# A minibinder against a Flavobacteriaceae STAS/SEC14 domain-containing protein

Target sequence: MSTTIKLNFCSLEIFKKNKIVIGTVNEGVHLTPELSETIVLTVFKHLGDYPMVYITNRINSYSIDPTLYTNISKIKNIIGFGVVCNKTRKTEISEIEKLFYKNKFKLFETMDNAMFWAIKTLEHNAIRAQIS

Starting binder: MTRAERAVERQVREAYRREPDPDFTVLAMVPDPDRPEPRPVLFGLNPSSEDDAARKALEILRRM

The predicted pose of the binder on its target:
Amino acid sequence: MSTTIKLNFCSLEIFKKNKIVIGTVNEGVHLTPELSETIVLTVFKHLGDYPMVYITNRINSYSIDPTLYTNISKIKNIIGFGVVCNKTRKTEISEIEKLFYKNKFKLFETMDNAMFWAIKTLEHNAIRAQIS
Amino acid sequence: MTRAERAVERQVREAYRREPDPDFTVLAMVPDPDRPEPRPVLFGLNPSSEDDAARKALEILRRM
Repeated sequence: MSTTIKLNFCSLEIFKKNKIVIGTVNEGVHLTPELSETIVLTVFKHLGDYPMVYITNRINSYSIDPTLYTNISKIKNIIGFGVVCNKTRKTEISEIEKLFYKNKFKLFETMDNAMFWAIKTLEHNAIRAQIS
Repeated sequence: MTRAERAVERQVREAYRREPDPDFTVLAMVPDPDRPEPRPVLFGLNPSSEDDAARKALEILRRM
């Protein structure tokens, strides 16, 4: 069960039980650090500071100020960042995004694979927290 | 066309020629009239052709 939140520049599908968020940025948007902060605040309002995974569904054409990744990297409860796009046939996500985003980051061809990965990432994190 | 638009179009077309892809990503260095250094903008496009890639990038830039 998920809750859908529509912002002016994207839509967020929030799976509260799983601690997973799927974001889809609208066609033609330039995503700035300020807009990404709005996403982060919205997600925090619904999920709090529990460990969570964010997945971006890249079905639209848009642009990004890549410095936003530096700010997102500081958010400790985002333990994974997934991207769903068609790139996995030929390339991984650009080396440039890896320079800006310092945490766990992964590309997927399908949302099903991304969701499976997110669930496993959160399960692994929960086991580690019990052992610590 | 503006200086930023010419620079973005050139960079997007060059990158597309190197690696055509229906799920295409390029980092463009965009001239900024308010600063001496260009700023980075990462475009994520779903182009059908080189011309379409340029068109989509310019549409986004013009809304910025």

The structures and binding effects described here may be plausible, but all are computed and none is measured.

## The binder's strands and the target surface around Ile96

Candidate 1 makes the change Leu42Val in the starting binder, which serves as the parent, meaning the best design so far. Leu42, on the binder's second strand, shares a backbone hydrogen bond with target Ile64 and lies against target Ile64 and Glu97. With Leu42Val, the binder is predicted to grip the target about the same. Valine keeps the backbone bond but shifts its packing to target Pro66, apparently an even trade. The parent stays.

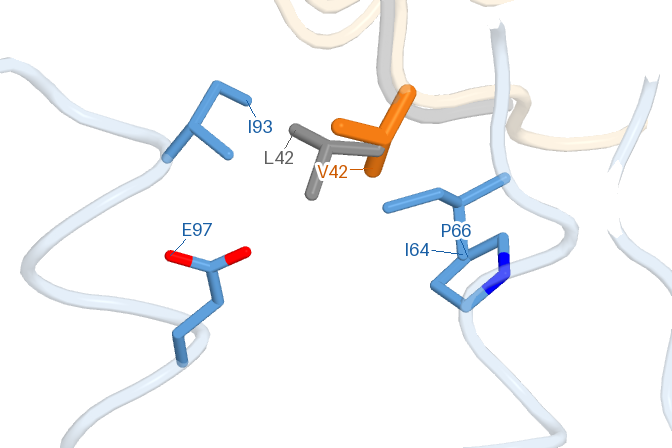
Leu42Val beside target Ile64, Pro66, Ile93 and Glu97, with the old side chain gray, the new one orange and target residues blue. Dashes in these pictures mark polar contacts in a single prediction; some don't hold up in repeat predictions, and the text doesn't count them.

Candidate 2 is Leu27Val, on the binder's first strand, where leucine rests against target Ile96. The binder bearing it is expected to engage the target about as tightly as the parent does. Valine still reaches Ile96, and binder Asp21 gains a hydrogen bond to target Thr88. A smaller aliphatic side chain seems sufficient, but the change is not kept.

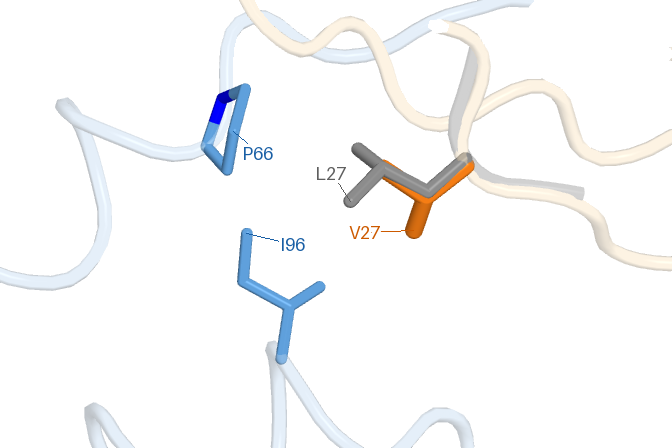
Leu27Val with target Pro66 and Ile96.

Candidate 3, Leu27Phe, puts an aromatic ring at the same contact with target Ile96. It seems from the prediction that this change is unfavorable to binding, and it is dropped. Phenylalanine also touches Ile96, so the contacts alone do not explain the loss.

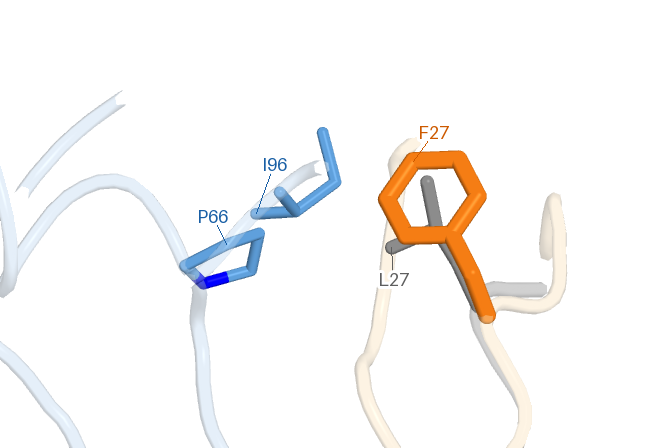
Leu27Phe with target Pro66 and Ile96.

Candidate 4, Leu42Ile, returns to the leucine lying against target Ile64 and Glu97. The short version of the prediction: likely better binding. Isoleucine keeps the backbone bond and packs against target Pro66 and Ile96, while binder Asp23 gains a backbone hydrogen bond to target Lys90. Valine also branches near the backbone and also meets Pro66, so the advantage may lie in isoleucine's extra reach to Ile96. This candidate becomes the parent.

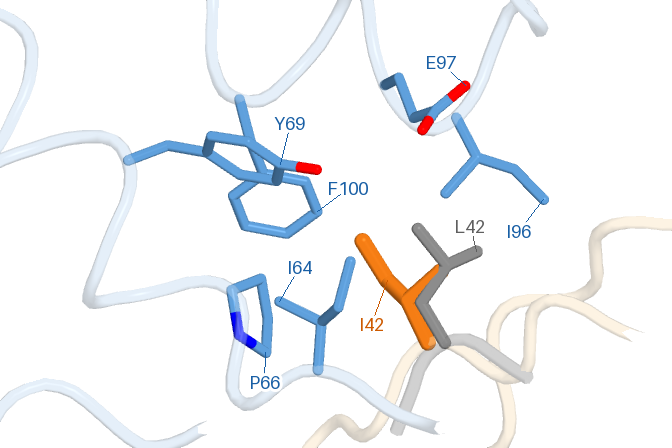
Leu42Ile among target Ile64, Pro66, Tyr69, Ile96, Glu97 and Phe100.

Candidate 5 is Leu27Arg. In the new parent, binder Leu27 touches target Phe100 as well as Ile96. With arginine, the modelled binder grips the target worse. Arg27 leaves both for target Thr91 and a salt bridge with target Glu95. Binder Asp23 also rearranges, losing target Cys85 and Lys90 while bonding to Asn86 and Arg89. The new polar contacts probably fail to repay the lost hydrophobic packing, since exposed charges are already well served by water. Leucine stays.

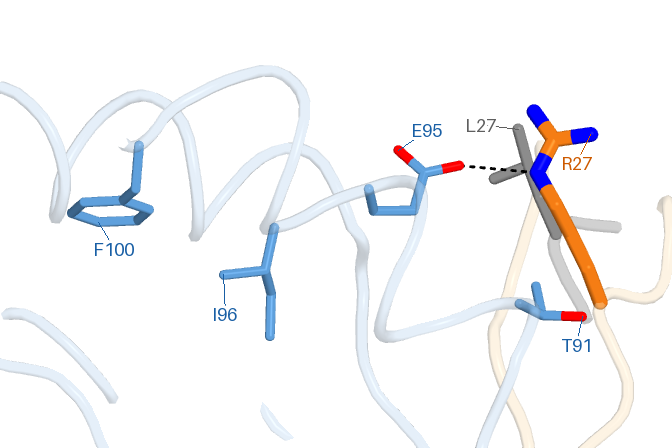
Leu27Arg with target Thr91, Glu95, Ile96 and Phe100.

## Strand positions near target Ser61, Phe100, Lys90 and His30

Candidate 6, Leu45Phe, enlarges a second-strand residue that only grazes target Ser61. The binder bearing it is predicted to engage the target far less tightly than the parent does. The ring settles against Ser61, but binder Asn46 loses its backbone hydrogen bond to that serine. Binder Ile60 also parts from target Gly28, and binder Asp23 loses its bond to target Lys90. Making room for the ring may displace its neighbors. The change is discarded.

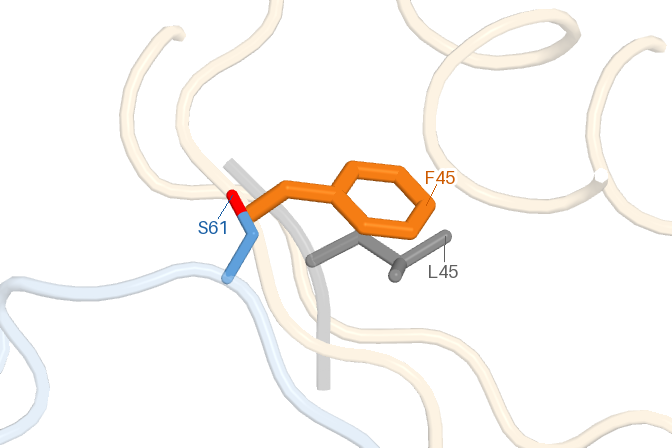
Leu45Phe next to target Ser61.

Candidate 7 repeats Leu27Phe, now with Ile42 in the binder and the old leucine touching target Ile96 and Phe100. In this parent, the change appears strongly unfavorable to computed binding. The ring contacts Ile96 but not Phe100, and binder Ile42 shifts from target Ile96 to Glu97. A ring may fit poorly in either parent, and cost more here because it also disturbs the packing that isoleucine brings. The parent is unchanged.

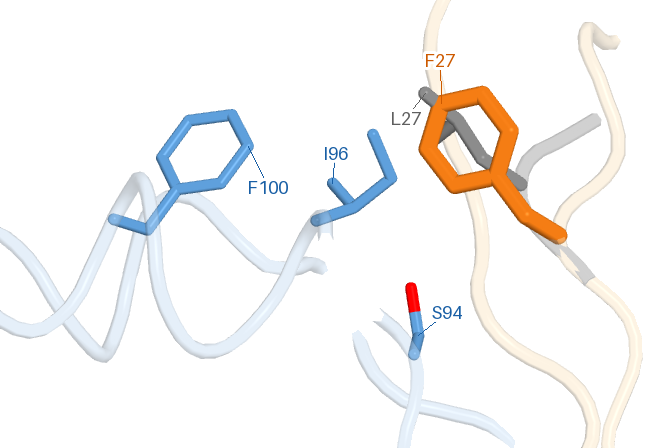
Leu27Phe with target Ser94, Ile96 and Phe100.

Candidate 8, Phe24Thr, removes a first-strand ring that brushes target Lys90. In short, the prediction is likely no change. Threonine has no lasting target contact. Binder Asp23 trades its bond to Lys90 for packing and a hydrogen bond with target Asn86, and binder Val41 loses target His30. The ring seems to add little at the interface, and the parent stands.

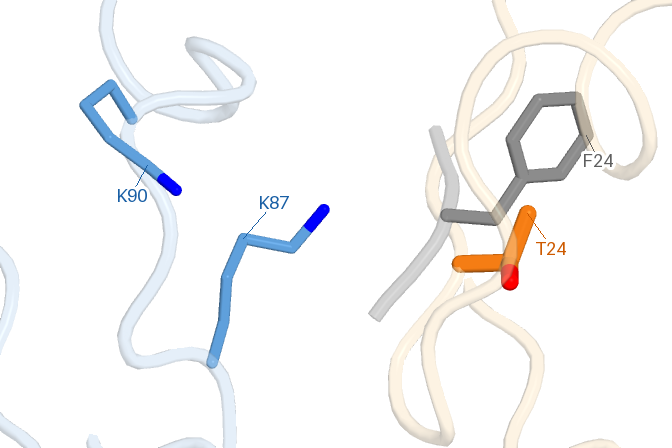
Phe24Thr near target Lys87 and Lys90.

Candidate 9 is Arg39Lys, at a second-strand position in marginal contact with target His30. With lysine, the binder's predicted grip is about the same. Lys39 makes no persistent contact with the target, and the other contacts hold, as might be expected when a peripheral residue keeps its charge. The change is not carried forward.

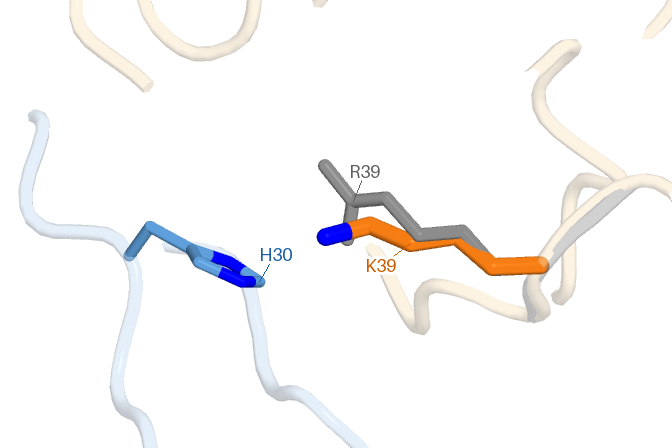
Arg39Lys near target His30.

## Contacts around the target's Tyr62 strand

Candidate 10, Ile60Met, alters the binder's second helix where it rests on target Gly28 and Tyr62. The binder bearing it is expected to engage the target much less tightly than the parent does. Methionine touches target Ser61 and Tyr62 but not Gly28. Binder Asn46 gains a hydrogen bond to Ser61, while binder Val41 loses target His30 and binder Asp23 loses its bond to target Lys90. A flexible, unbranched chain may seat the helix less well than isoleucine, which stays.

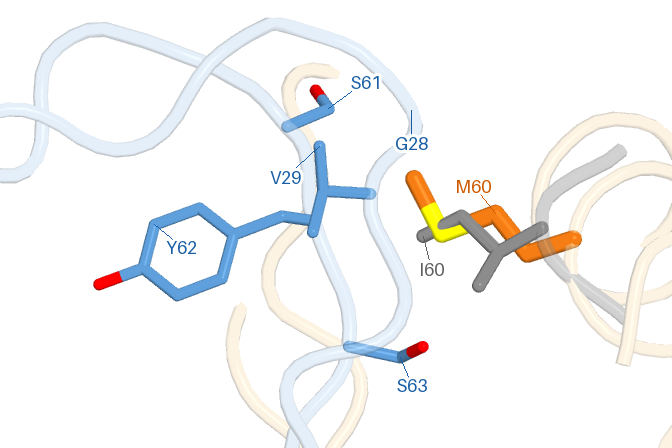
Ile60Met among target Gly28, Val29, Ser61, Tyr62 and Ser63.

Candidate 11, Leu45Lys, puts a charge in place of the leucine that lightly touches target Ser61. It seems that this change is highly unfavorable to predicted binding, and it is dropped. No reliable bound arrangement emerges, so there are no contacts to interpret. Since phenylalanine also fares badly, leucine's shape and hydrophobicity may support the binder's own structure here.

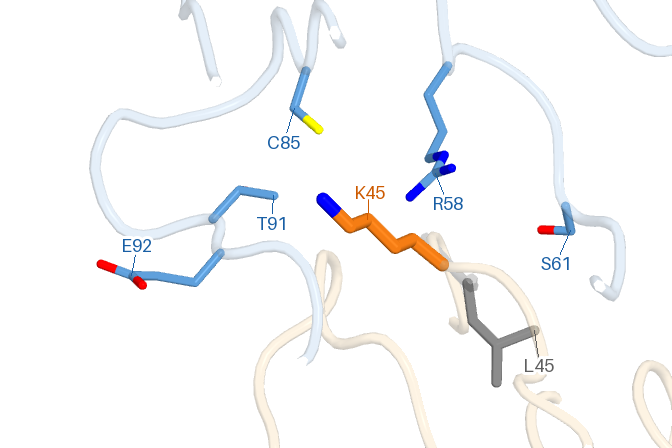
Leu45Lys with target Arg58, Ser61, Cys85, Thr91 and Glu92.

Candidate 12, Ile60Val, shortens the helix side chain that meets target Gly28 and Tyr62. The computed verdict, in brief: likely much worse binding. The binder's placement on the target is too uncertain to supply an explanation, though the result suggests that branching without isoleucine's length is insufficient. The parent stays.

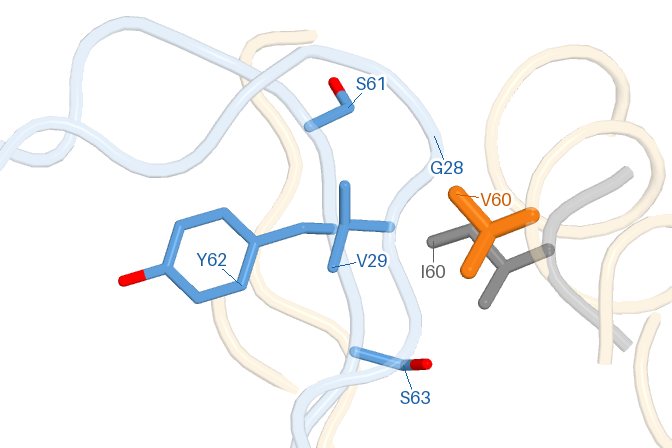
Ile60Val with target Gly28, Val29, Ser61, Tyr62 and Ser63.

Candidate 13 is Gly44Val, on the second strand, where glycine offers only a backbone hydrogen bond with target Tyr62. With valine, the binder is predicted to grip the target better. The bond persists, the new side chain lies against target Arg58 and Tyr62, and binder Ile42 adds packing with target Ile64. A side chain here probably fills empty space, and may also steady a strand that glycine leaves flexible. This candidate, carrying Leu42Ile and Gly44Val, becomes the parent.

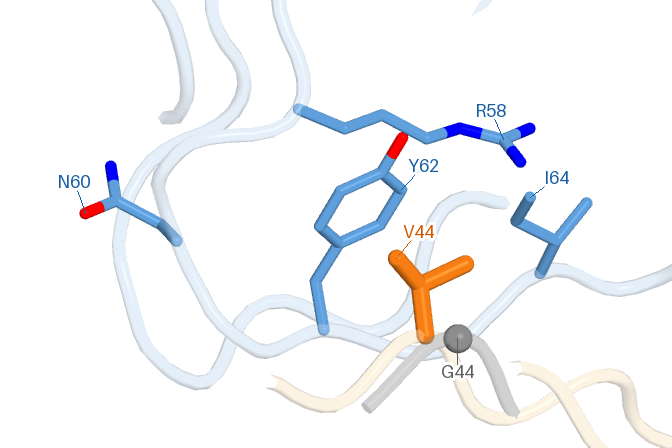
Gly44Val with target Arg58, Asn60, Tyr62 and Ile64.

Candidate 14, Val44Ala, trims the side chain now touching target Arg58 and Tyr62. The binder bearing it is modelled to engage the target about as tightly as the parent does. Alanine preserves that packing and the backbone bond. Binder Asn46 gains a hydrogen bond to the backbone of target Asn60, while binder Ile60 loses target Ser61. A methyl group seems enough, which argues against valine's bulk or strand preference as the main benefit. Valine remains in the parent.

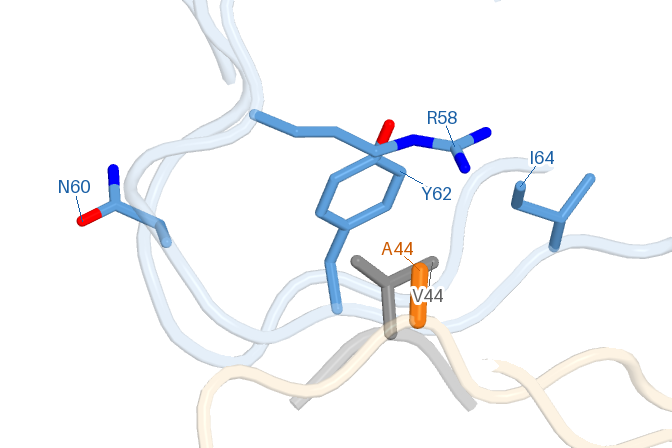
Val44Ala with target Arg58, Asn60, Tyr62 and Ile64.

## The target loops at Ser61 and Gly28

Candidate 15, Asn46Lys, sits in the loop after the binder's second strand, where asparagine makes a backbone hydrogen bond to target Ser61. Placed in the parent, this change appears favorable to predicted binding. Lysine keeps that bond, lies along target Ile59 and Asn60, and hydrogen-bonds to the backbone of target Arg58. Binder Asp23 also gains packing and a hydrogen bond with target Asn86. Lysine forms no salt bridge, so the benefit plausibly comes from a long hydrocarbon stem tipped with a hydrogen-bond donor. This candidate becomes the parent.

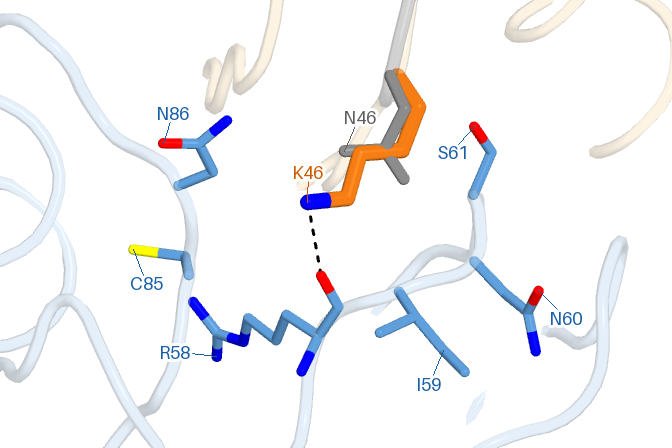
Asn46Lys with target Arg58, Ile59, Asn60, Ser61, Cys85 and Asn86.

Candidate 16 tries Ile60Val in this parent, whose isoleucine touches target Gly28, Ser61 and Tyr62. The short version, as predicted: likely worse binding. Valine keeps Tyr62 but exchanges the others for target Ser63, and binder Val41 loses target His30. Methionine also loses the Gly28 and His30 contacts, suggesting that isoleucine's shape holds this edge of the interface in place. The penalty is milder than before, perhaps because binder Val44 and Lys46 lend support, though their roles cannot be separated. The change is not kept.

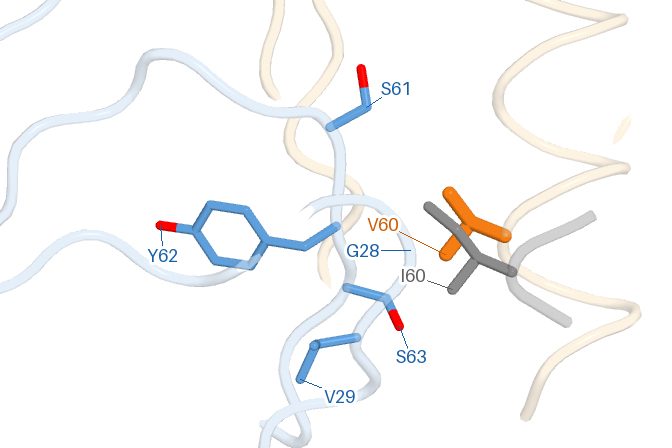
Ile60Val among target Gly28, Val29, Ser61, Tyr62 and Ser63.

## The whole interface

The best design is candidate 15, which carries Leu42Ile, Gly44Val and Asn46Lys and is predicted, with a confidently modelled interface, to bind far better than the starting binder.

Final binder: MTRAERAVERQVREAYRREPDPDFTVLAMVPDPDRPEPRPVIFVLKPSSEDDAARKALEILRRM

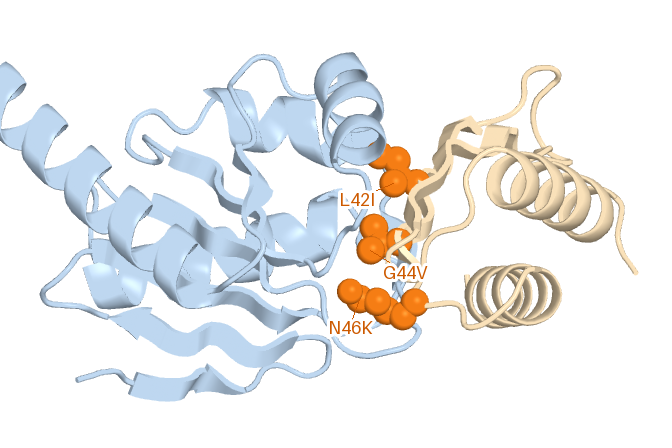
The final complex, with the target pale blue, the binder pale orange and the side chains changed by Leu42Ile, Gly44Val and Asn46Lys as orange spheres.

## What this target wants from a binder

The predictions favor a binder strand that pairs with the target's strand, through backbone bonds from binder positions 42 and 44 to target Ile64 and Tyr62. At 42 they prefer isoleucine, which reaches target Pro66 and Ile96, over leucine or valine. At 44 they prefer a small nonpolar side chain, valine or alanine, over glycine. Just past the strand, they favor lysine at 46, stretched along the target loop from Arg58 to Ser61.

Around this core, the predictions favor an aliphatic residue at binder position 27 facing target Ile96 and Phe100, leucine at 45, and isoleucine at 60 against target Gly28 and Tyr62. Binder positions 24 and 39 tolerate the changes tried. The changes to avoid are phenylalanine or arginine at 27, phenylalanine or lysine at 45, and methionine or valine at 60. Position 45 deserves particular care, since predicted binding depends heavily on it even though its leucine hardly meets the target.